# Swaps in a nanobody against a bacterial SnoaL-like domain-containing protein

The target is a SnoaL-like domain-containing protein from bacteria.

Target sequence: MNIMYKLSVAGLGLVMSGIALAQPPRDLTAEEANRTLVLTFYDQFFNRHETAEAATVIANNYRQHNPEVPDGKAPFVDYFTGFFKDNPNSKAKVVRSATEGDLVYLHVHSTNGTNDRGQAVVDIFKVEKGKIVEHWDVIQDVPEQAANENTMF

Starting nanobody, numbered sequentially along the chain: QVQLQESGGGLVQPGGSLRLSCAASGFTISKYVMGWFRQAPGKEREFVAASNQGFGTTNYADSVKGRFTISTDNAKNTVYLQMNSLNSGDTAVYYCAARPPRLFGTTDESSYDYWGQGTQVTVSS

Predicted structure:
Amino acid sequence: MNIMYKLSVAGLGLVMSGIALAQPPRDLTAEEANRTLVLTFYDQFFNRHETAEAATVIANNYRQHNPEVPDGKAPFVDYFTGFFKDNPNSKAKVVRSATEGDLVYLHVHSTNGTNDRGQAVVDIFKVEKGKIVEHWDVIQDVPEQAANENTMF
Amino acid sequence: QVQLQESGGGLVQPGGSLRLSCAASGFTISKYVMGWFRQAPGKEREFVAASNQGFGTTNYADSVKGRFTISTDNAKNTVYLQMNSLNSGDTAVYYCAARPPRLFGTTDESSYDYWGQGTQVTVSS
Repeated sequence: MNIMYKLSVAGLGLVMSGIALAQPPRDLTAEEANRTLVLTFYDQFFNRHETAEAATVIANNYRQHNPEVPDGKAPFVDYFTGFFKDNPNSKAKVVRSATEGDLVYLHVHSTNGTNDRGQAVVDIFKVEKGKIVEHWDVIQDVPEQAANENTMF
Repeated sequence: QVQLQESGGGLVQPGGSLRLSCAASGFTISKYVMGWFRQAPGKEREFVAASNQGFGTTNYADSVKGRFTISTDNAKNTVYLQMNSLNSGDTAVYYCAARPPRLFGTTDESSYDYWGQGTQVTVSS
């Protein structure tokens, strides 16, 4: 408890003033394992286009929050298998990532070939017991004109 | 090269129906996200409906859900908007739009690259 570590020298008058419903401590080892799982999946799926093999870490009934995409592994895998056949130069560069609890956040630059300015994407994955069980995203197209020179990445 | 041509607009009574058509050339609609947008006088253009045949999904603005239906005829390379139970709030220029295949898209109009010229729908009371 944060107040106790400030007073923790030795006095051991450890007092929980206003004992709140404490959040469990973060498990940073589990969070890093989840991040590594998602990053490995993401590169294999979206950059190497090995859709069937990469999808082994996706739960069959995973829940999807993108309004254009149905729930479940099968429609996701089927769509992108066809998409990558038609678009072999499609890439998704992870610029940065973060984790908290069972969620993994990716900031991504997605492109389809060298003439595509692409999209800025935040992908959010929920991981349970080594499986991707849930997904959200936020997407913004990269514009031709910008108010600054810093890029979206 | 890419062209979208809307038709089927006109004057209709409140509670009436219209079907808009959008004939596409220069690309195959089944591989694109096809959308409808509308702009009333003095207002910003707003999303109406979209069809993503890749996922087999459709999306609608809340204001038209249950009244409007987007559909496609791949053999004619044509997308439709069936508009039922029309009211004065539906008066607008209706635009057909297309978004090329990408990983994912949004309902946001900035994600659409190709636009038709629009067709006027007027619901007179």

Every structure and outcome here is computed, and none comes from a measurement.

## Step 1: G105A

With G105A in CDR3, predicted affinity rises. The glycine only grazes target N66, E68 and I139, whereas A105 rests against E68 and makes a backbone hydrogen bond with N66. Binder N52 gains a hydrogen bond to target E68, while binder R102 leaves target Q119. The methyl group may fill a small gap and steady the loop. This variant becomes the template, the design on which further swaps are made.

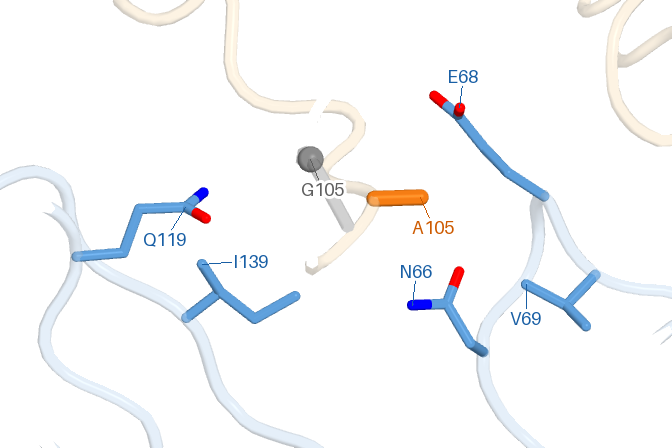
G105A near target N66, E68 and I139, with the old side chain gray, the new one orange and target residues blue. Here and below, any dashes link polar atoms that lie close in one sampled model; a bond that most other predictions lack is treated as absent in the text.

## Step 2: F55L+A105N

Computed binding goes down sharply with F55L+A105N. In the template, F55 of CDR2 lies against target V69, P70 and Y79, and binder A105 sits close to target E68. The variant cannot be placed reliably, so losing the ring and crowding position 105 are only possible causes. The template stays.

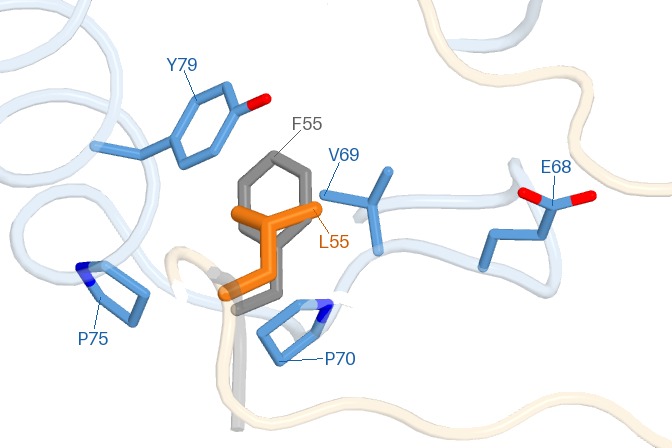
F55L beside target V69, P70 and Y79.

## Step 3: F55D+A105D

F55D+A105D is strongly disfavored by the calculation and is dropped. Again no dependable binding mode emerges. One carboxylate would face a largely nonpolar patch and the other the target's acidic E68, so either could be responsible.

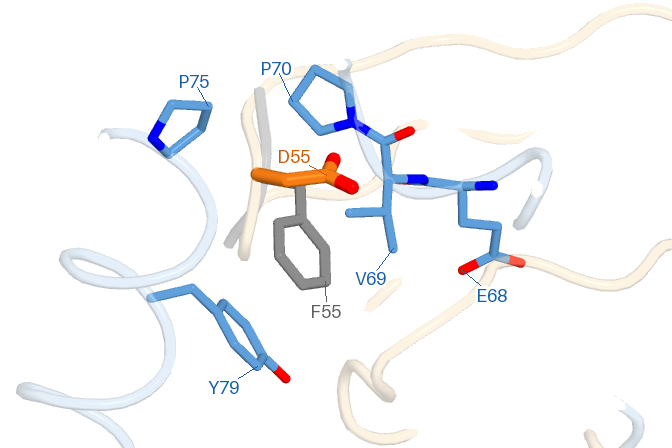
F55D laid onto the earlier design's pose, near target E68, V69, P70 and Y79.

## Step 4: N59Y+F104T

The N59Y+F104T variant is expected to be a much weaker binder. In the template, N59 hydrogen-bonds to the backbone of target P67, and binder F104 covers target strand residues S110, V121 and I139. Threonine may be too small for that surface, but the new pose is uncertain and the tyrosine could also contribute. Neither swap is kept.

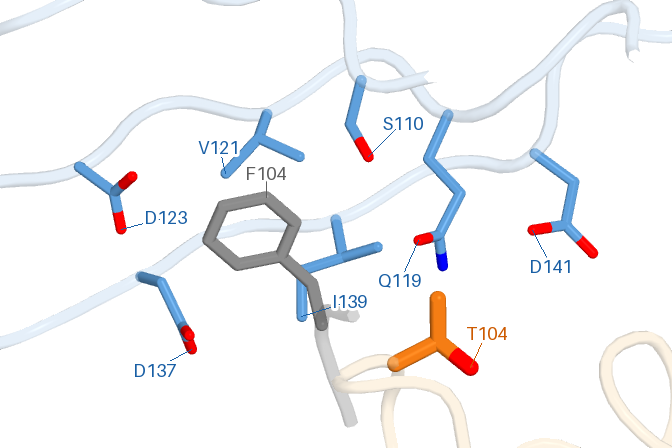
F104T laid onto the earlier design's pose, near target S110, V121 and I139.

## Step 5: L103M

L103M leaves predicted affinity about level. Binder L103 sits among target F46, F80, F83 and F84. The longer, flexible methionine gives up F84 and reaches target S90, K91, A92 and S110, while binder R102 returns to target Q119. The wider reach brings no clear benefit, and the template keeps leucine.

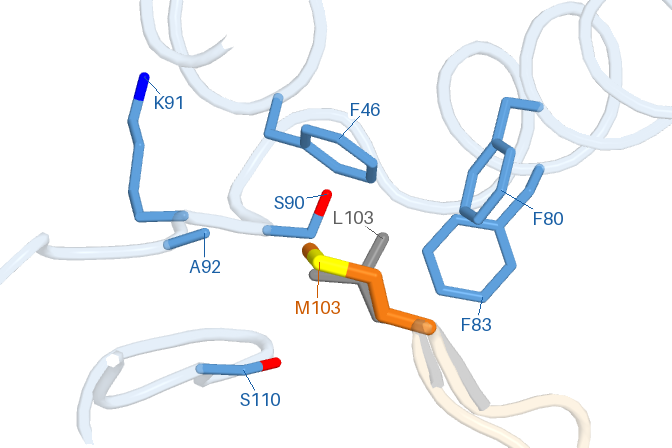
L103M among target F46, F80, F83, S90 and A92.

## Step 6: P101L

Computed binding holds roughly steady with P101L. The proline leans on target F83 and the leucine on target Y79, apparently an even trade of nonpolar contacts along the same helix. The template is unchanged.

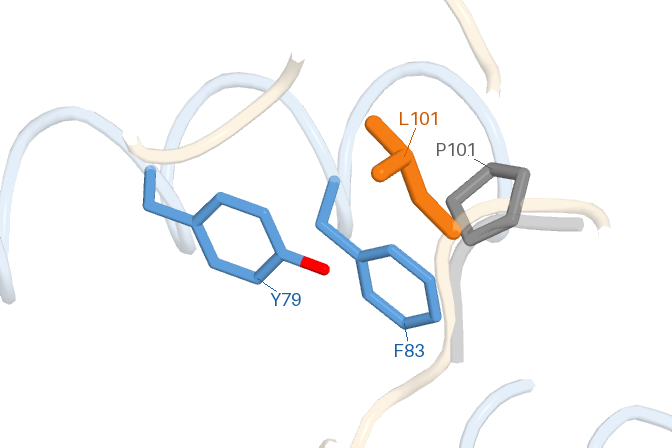
P101L beside target Y79 and F83.

## Step 7: R99K

With R99K, the modelled interaction gets far weaker. Binder R99 forms a salt bridge with target E68. Lysine keeps the positive charge, yet the variant has no trustworthy pose, so there are no new contacts to explain the drop. R99 stays.

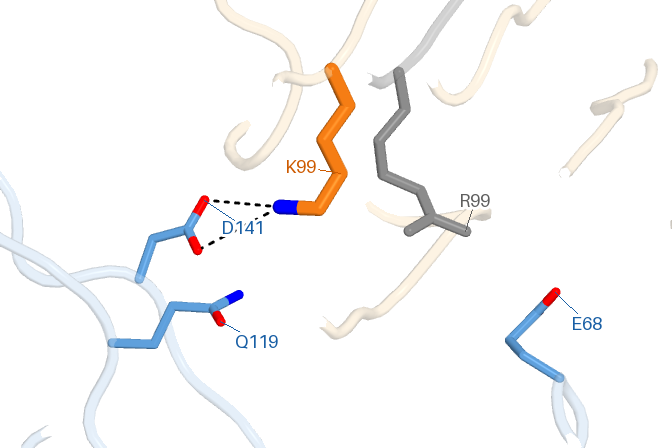
R99K with target E68, Q119 and D141.

## Step 8: K31S+N59S

Predicted affinity falls steeply for K31S+N59S. The template's K31, in CDR1, forms a salt bridge with target D86, and its N59 bonds to the backbone of target P67. Short, neutral serines may sustain neither link, but the complex is too uncertain to tell. Both swaps are discarded.

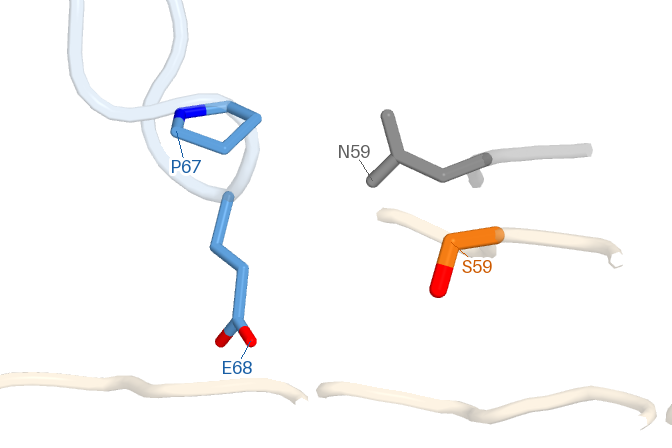
N59S beside target P67 and E68.

## Step 9: N59V+P101L

The calculation favors N59V+P101L. Binder V59 replaces the hydrogen bond to target P67 with packing against P67 and E68, and binder position 101 again shifts from target F83 to Y79. Since P101L alone changes little on the same template, the gain probably comes from the valine, by itself or together with the leucine. Both enter the template.

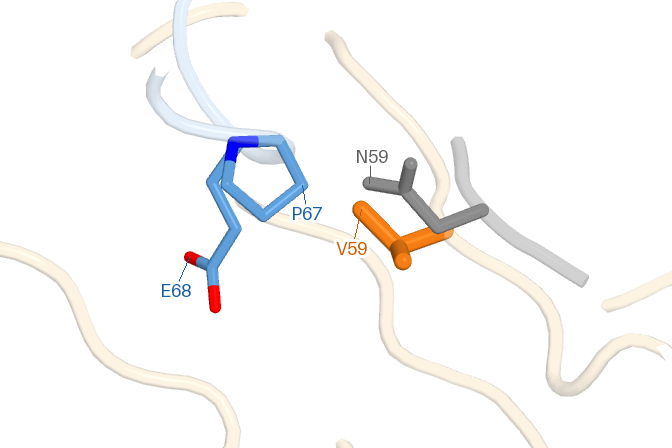
N59V beside target P67 and E68.

## Step 10: F55L+F104H

F55L+F104H sends computed binding far down. Binder L55 retains the ring's partners, while H104 loses target S110 and turns its packing against target D123 into a hydrogen bond. Binder T107 gains a backbone bond with target E68, but binder N52, V59 and T106 lose their links to target E68, P67 and I139, respectively. The new polar bonds seem not to make up for a poorer fit, though the cost cannot be assigned to either swap. The template stands.

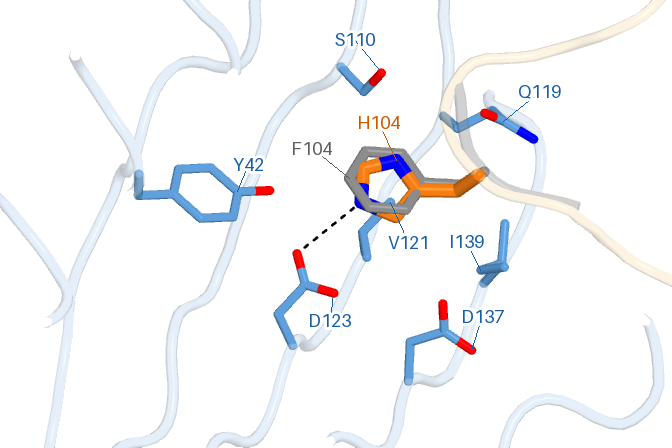
F104H near target S110, V121, D123 and I139.

## Step 11: L103M

On the template that now carries V59 and L101, L103M makes the modelled interaction stronger. Methionine keeps the leucine's contacts with target F46, F80, F83 and F84 and adds S90, K91 and A92, although binder V59 slips off target P67. Retaining F84 may be what separates this from step 5, which suggests that a swap's value depends on its neighbors. M103 is carried forward.

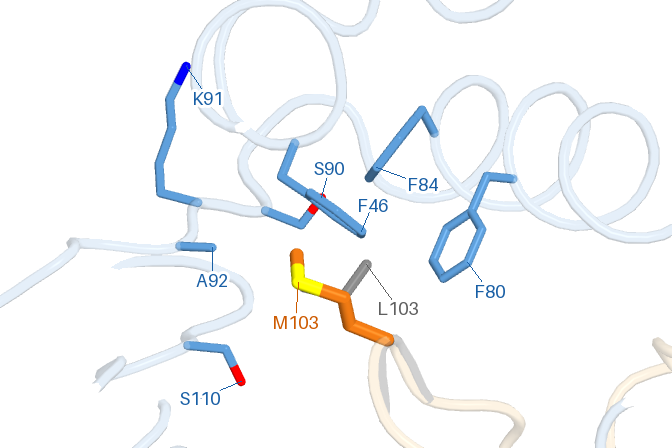
L103M among target F46, F80, F84, S90 and A92.

## Step 12: P100K+Y112F

Predicted affinity rises with P100K+Y112F, and both join the template. Neither position holds a lasting contact with the target, before or after. Elsewhere, binder V59 regains target P67 and binder T106 adds a backbone hydrogen bond with target E68. An indirect effect on the shape of CDR3 is plausible, but neither swap can be credited alone.

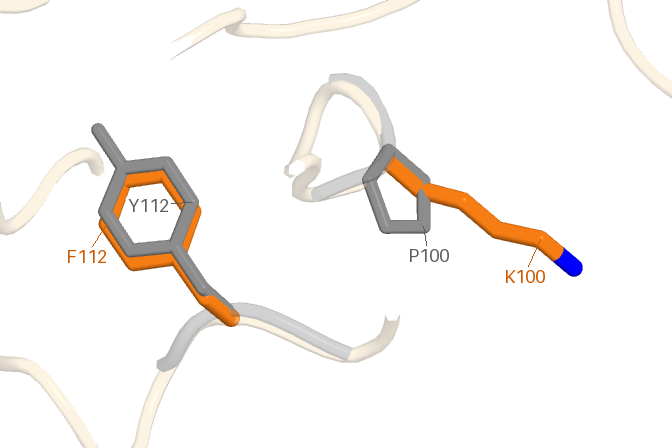
P100K+Y112F, with no target residue near enough to be drawn.

## Step 13: F55Y+R102K

F55Y+R102K is expected to bind about as well as the template. Tyrosine meets the same target V69, P70 and Y79. Lysine reproduces the arginine's salt bridge with target D141, its packing against Q119 and its backbone bond with Y79, and binder M103 picks up target S110. Keeping a ring and a positive charge appears sufficient here, but the pair is not adopted.

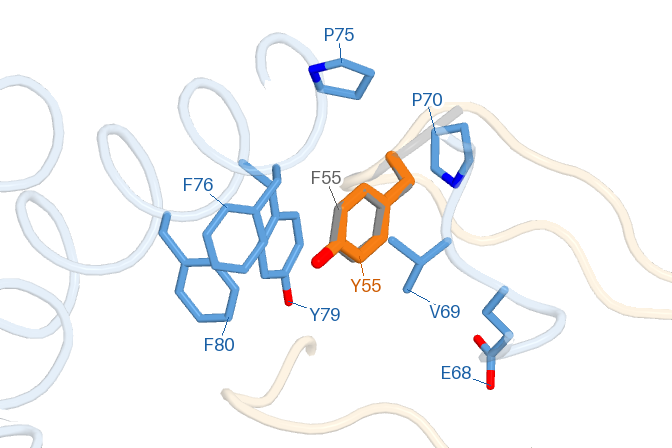
F55Y beside target V69, P70 and Y79.

## Step 14: M103Y

M103Y is heavily disfavored by the calculation. The tyrosine hydrogen-bonds to target Y42 and D123 and touches F46, F80 and S110, but abandons F83, F84, S90 and A92. Next door, binder F104 gains target D137 while losing S110 and its backbone bond with Q119. The rigid ring probably fits this pocket less well than leucine or methionine and displaces its neighbor. The template keeps M103.

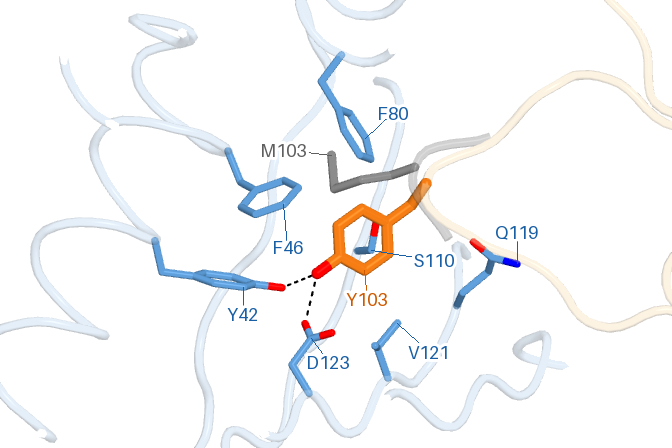
M103Y among target Y42, F46, F80, S110 and D123.

## Step 15: T57Y

The modelled interaction gets much weaker with T57Y. Binder T57 bonds to the backbone of target E68 and nestles against E68 and P70, whereas tyrosine keeps only the E68 packing. Binder N52 also loses target E68, and binder V59 loses target P67, suggesting that the bulk pushes CDR2 away from this loop. T57 remains.

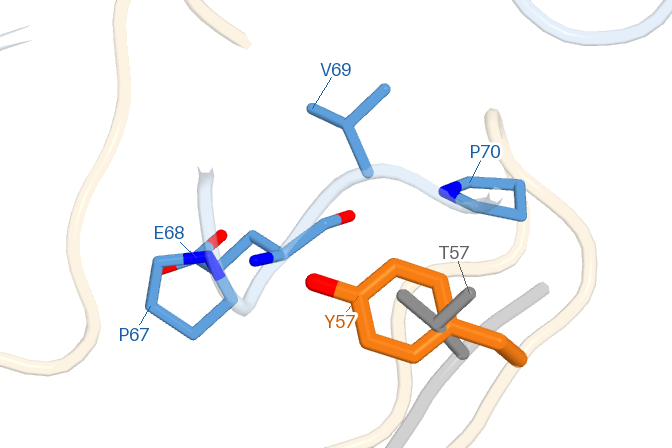
T57Y beside target P67, E68, V69 and P70.

## Step 16: R99E

R99E barely moves predicted affinity. The salt bridge with target E68 disappears, and the glutamate finds no stable partner on the target. The bridge therefore looks dispensable in this template, and its loss is a doubtful explanation for step 7. The templates differ, but the contacts do not show why charge reversal is tolerated when lysine is not. Arginine is retained.

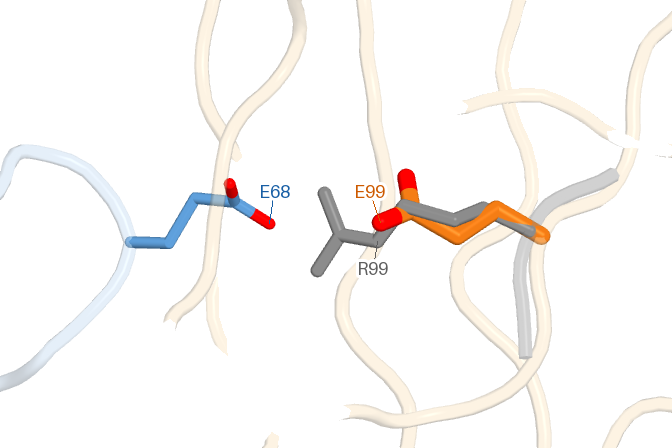
R99E with target E68.

## Step 17: F55V+R102S

Computed binding goes down a long way with F55V+R102S. Valine holds target Y79 but loses V69 and P70. Serine keeps the backbone bond with Y79 and hydrogen-bonds to target Q119, but forfeits the salt bridge with D141. Binder N52 and V59 lose target E68 and P67, respectively, while binder M103 gains target S110 and binder F104 gains target F46. The missing ring, the missing charge or both may account for the drop, and the pair is rejected.

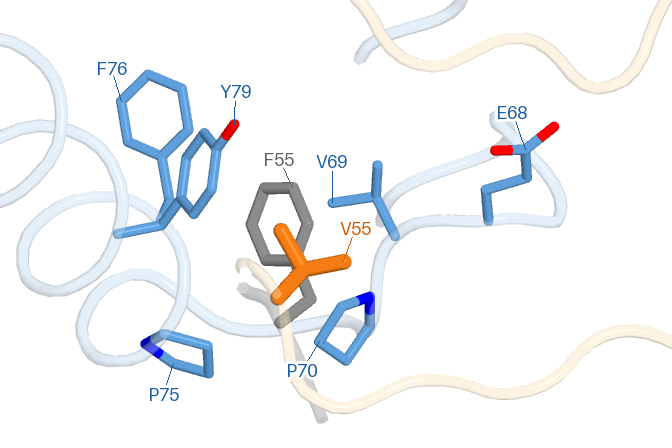
F55V beside target V69, P70 and Y79.

## The final design

The best design is the template from step 12, N59V+P100K+P101L+L103M+G105A+Y112F. It is expected to be a far stronger binder than the starting nanobody, and its interface is predicted with confidence.

Final sequence: QVQLQESGGGLVQPGGSLRLSCAASGFTISKYVMGWFRQAPGKEREFVAASNQGFGTTVYADSVKGRFTISTDNAKNTVYLQMNSLNSGDTAVYYCAARKLRMFATTDESSFDYWGQGTQVTVSS

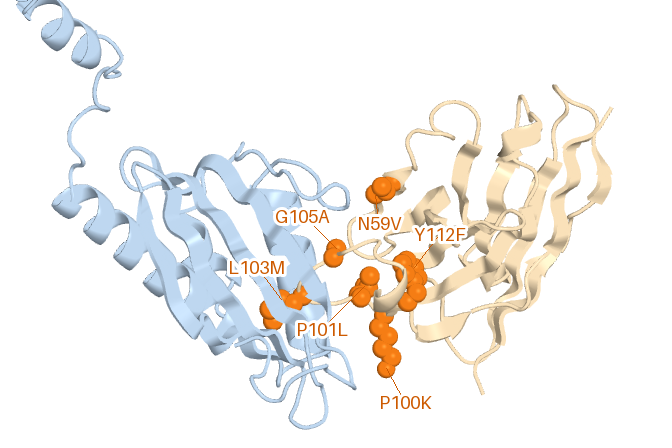
The whole final complex, with the target pale blue, the binder pale orange and side chains that differ from the start as orange spheres.

## What this target wants from a binder

The predictions favor a CDR3 that presents nonpolar side chains to the target's helices and strands. Binder position 103 suits a flexible chain among target F46, F80, F83 and F84, with methionine ahead of leucine once V59 and L101 are present. Binder F104 covers target V121 and I139. K100 and F112 are favored as a pair, apparently indirectly.

Along the target loop from N66 to P70, the calculation prefers compact binder residues: alanine at 105, threonine at 57 and probably valine at 59, beside an aromatic ring at 55. The best design also keeps positive charges at 31 and 102, opposite target D86 and D141, though neither is tested alone. The salt bridge from binder R99 appears optional.

The predictions argue against tyrosine at 57 or 103, even where it adds hydrogen bonds, and against lysine at 99 for unclear reasons. On the less direct evidence of paired swaps, they also disfavor removing the ring at 55, placing polar residues at 104, and putting asparagine or aspartate at 105.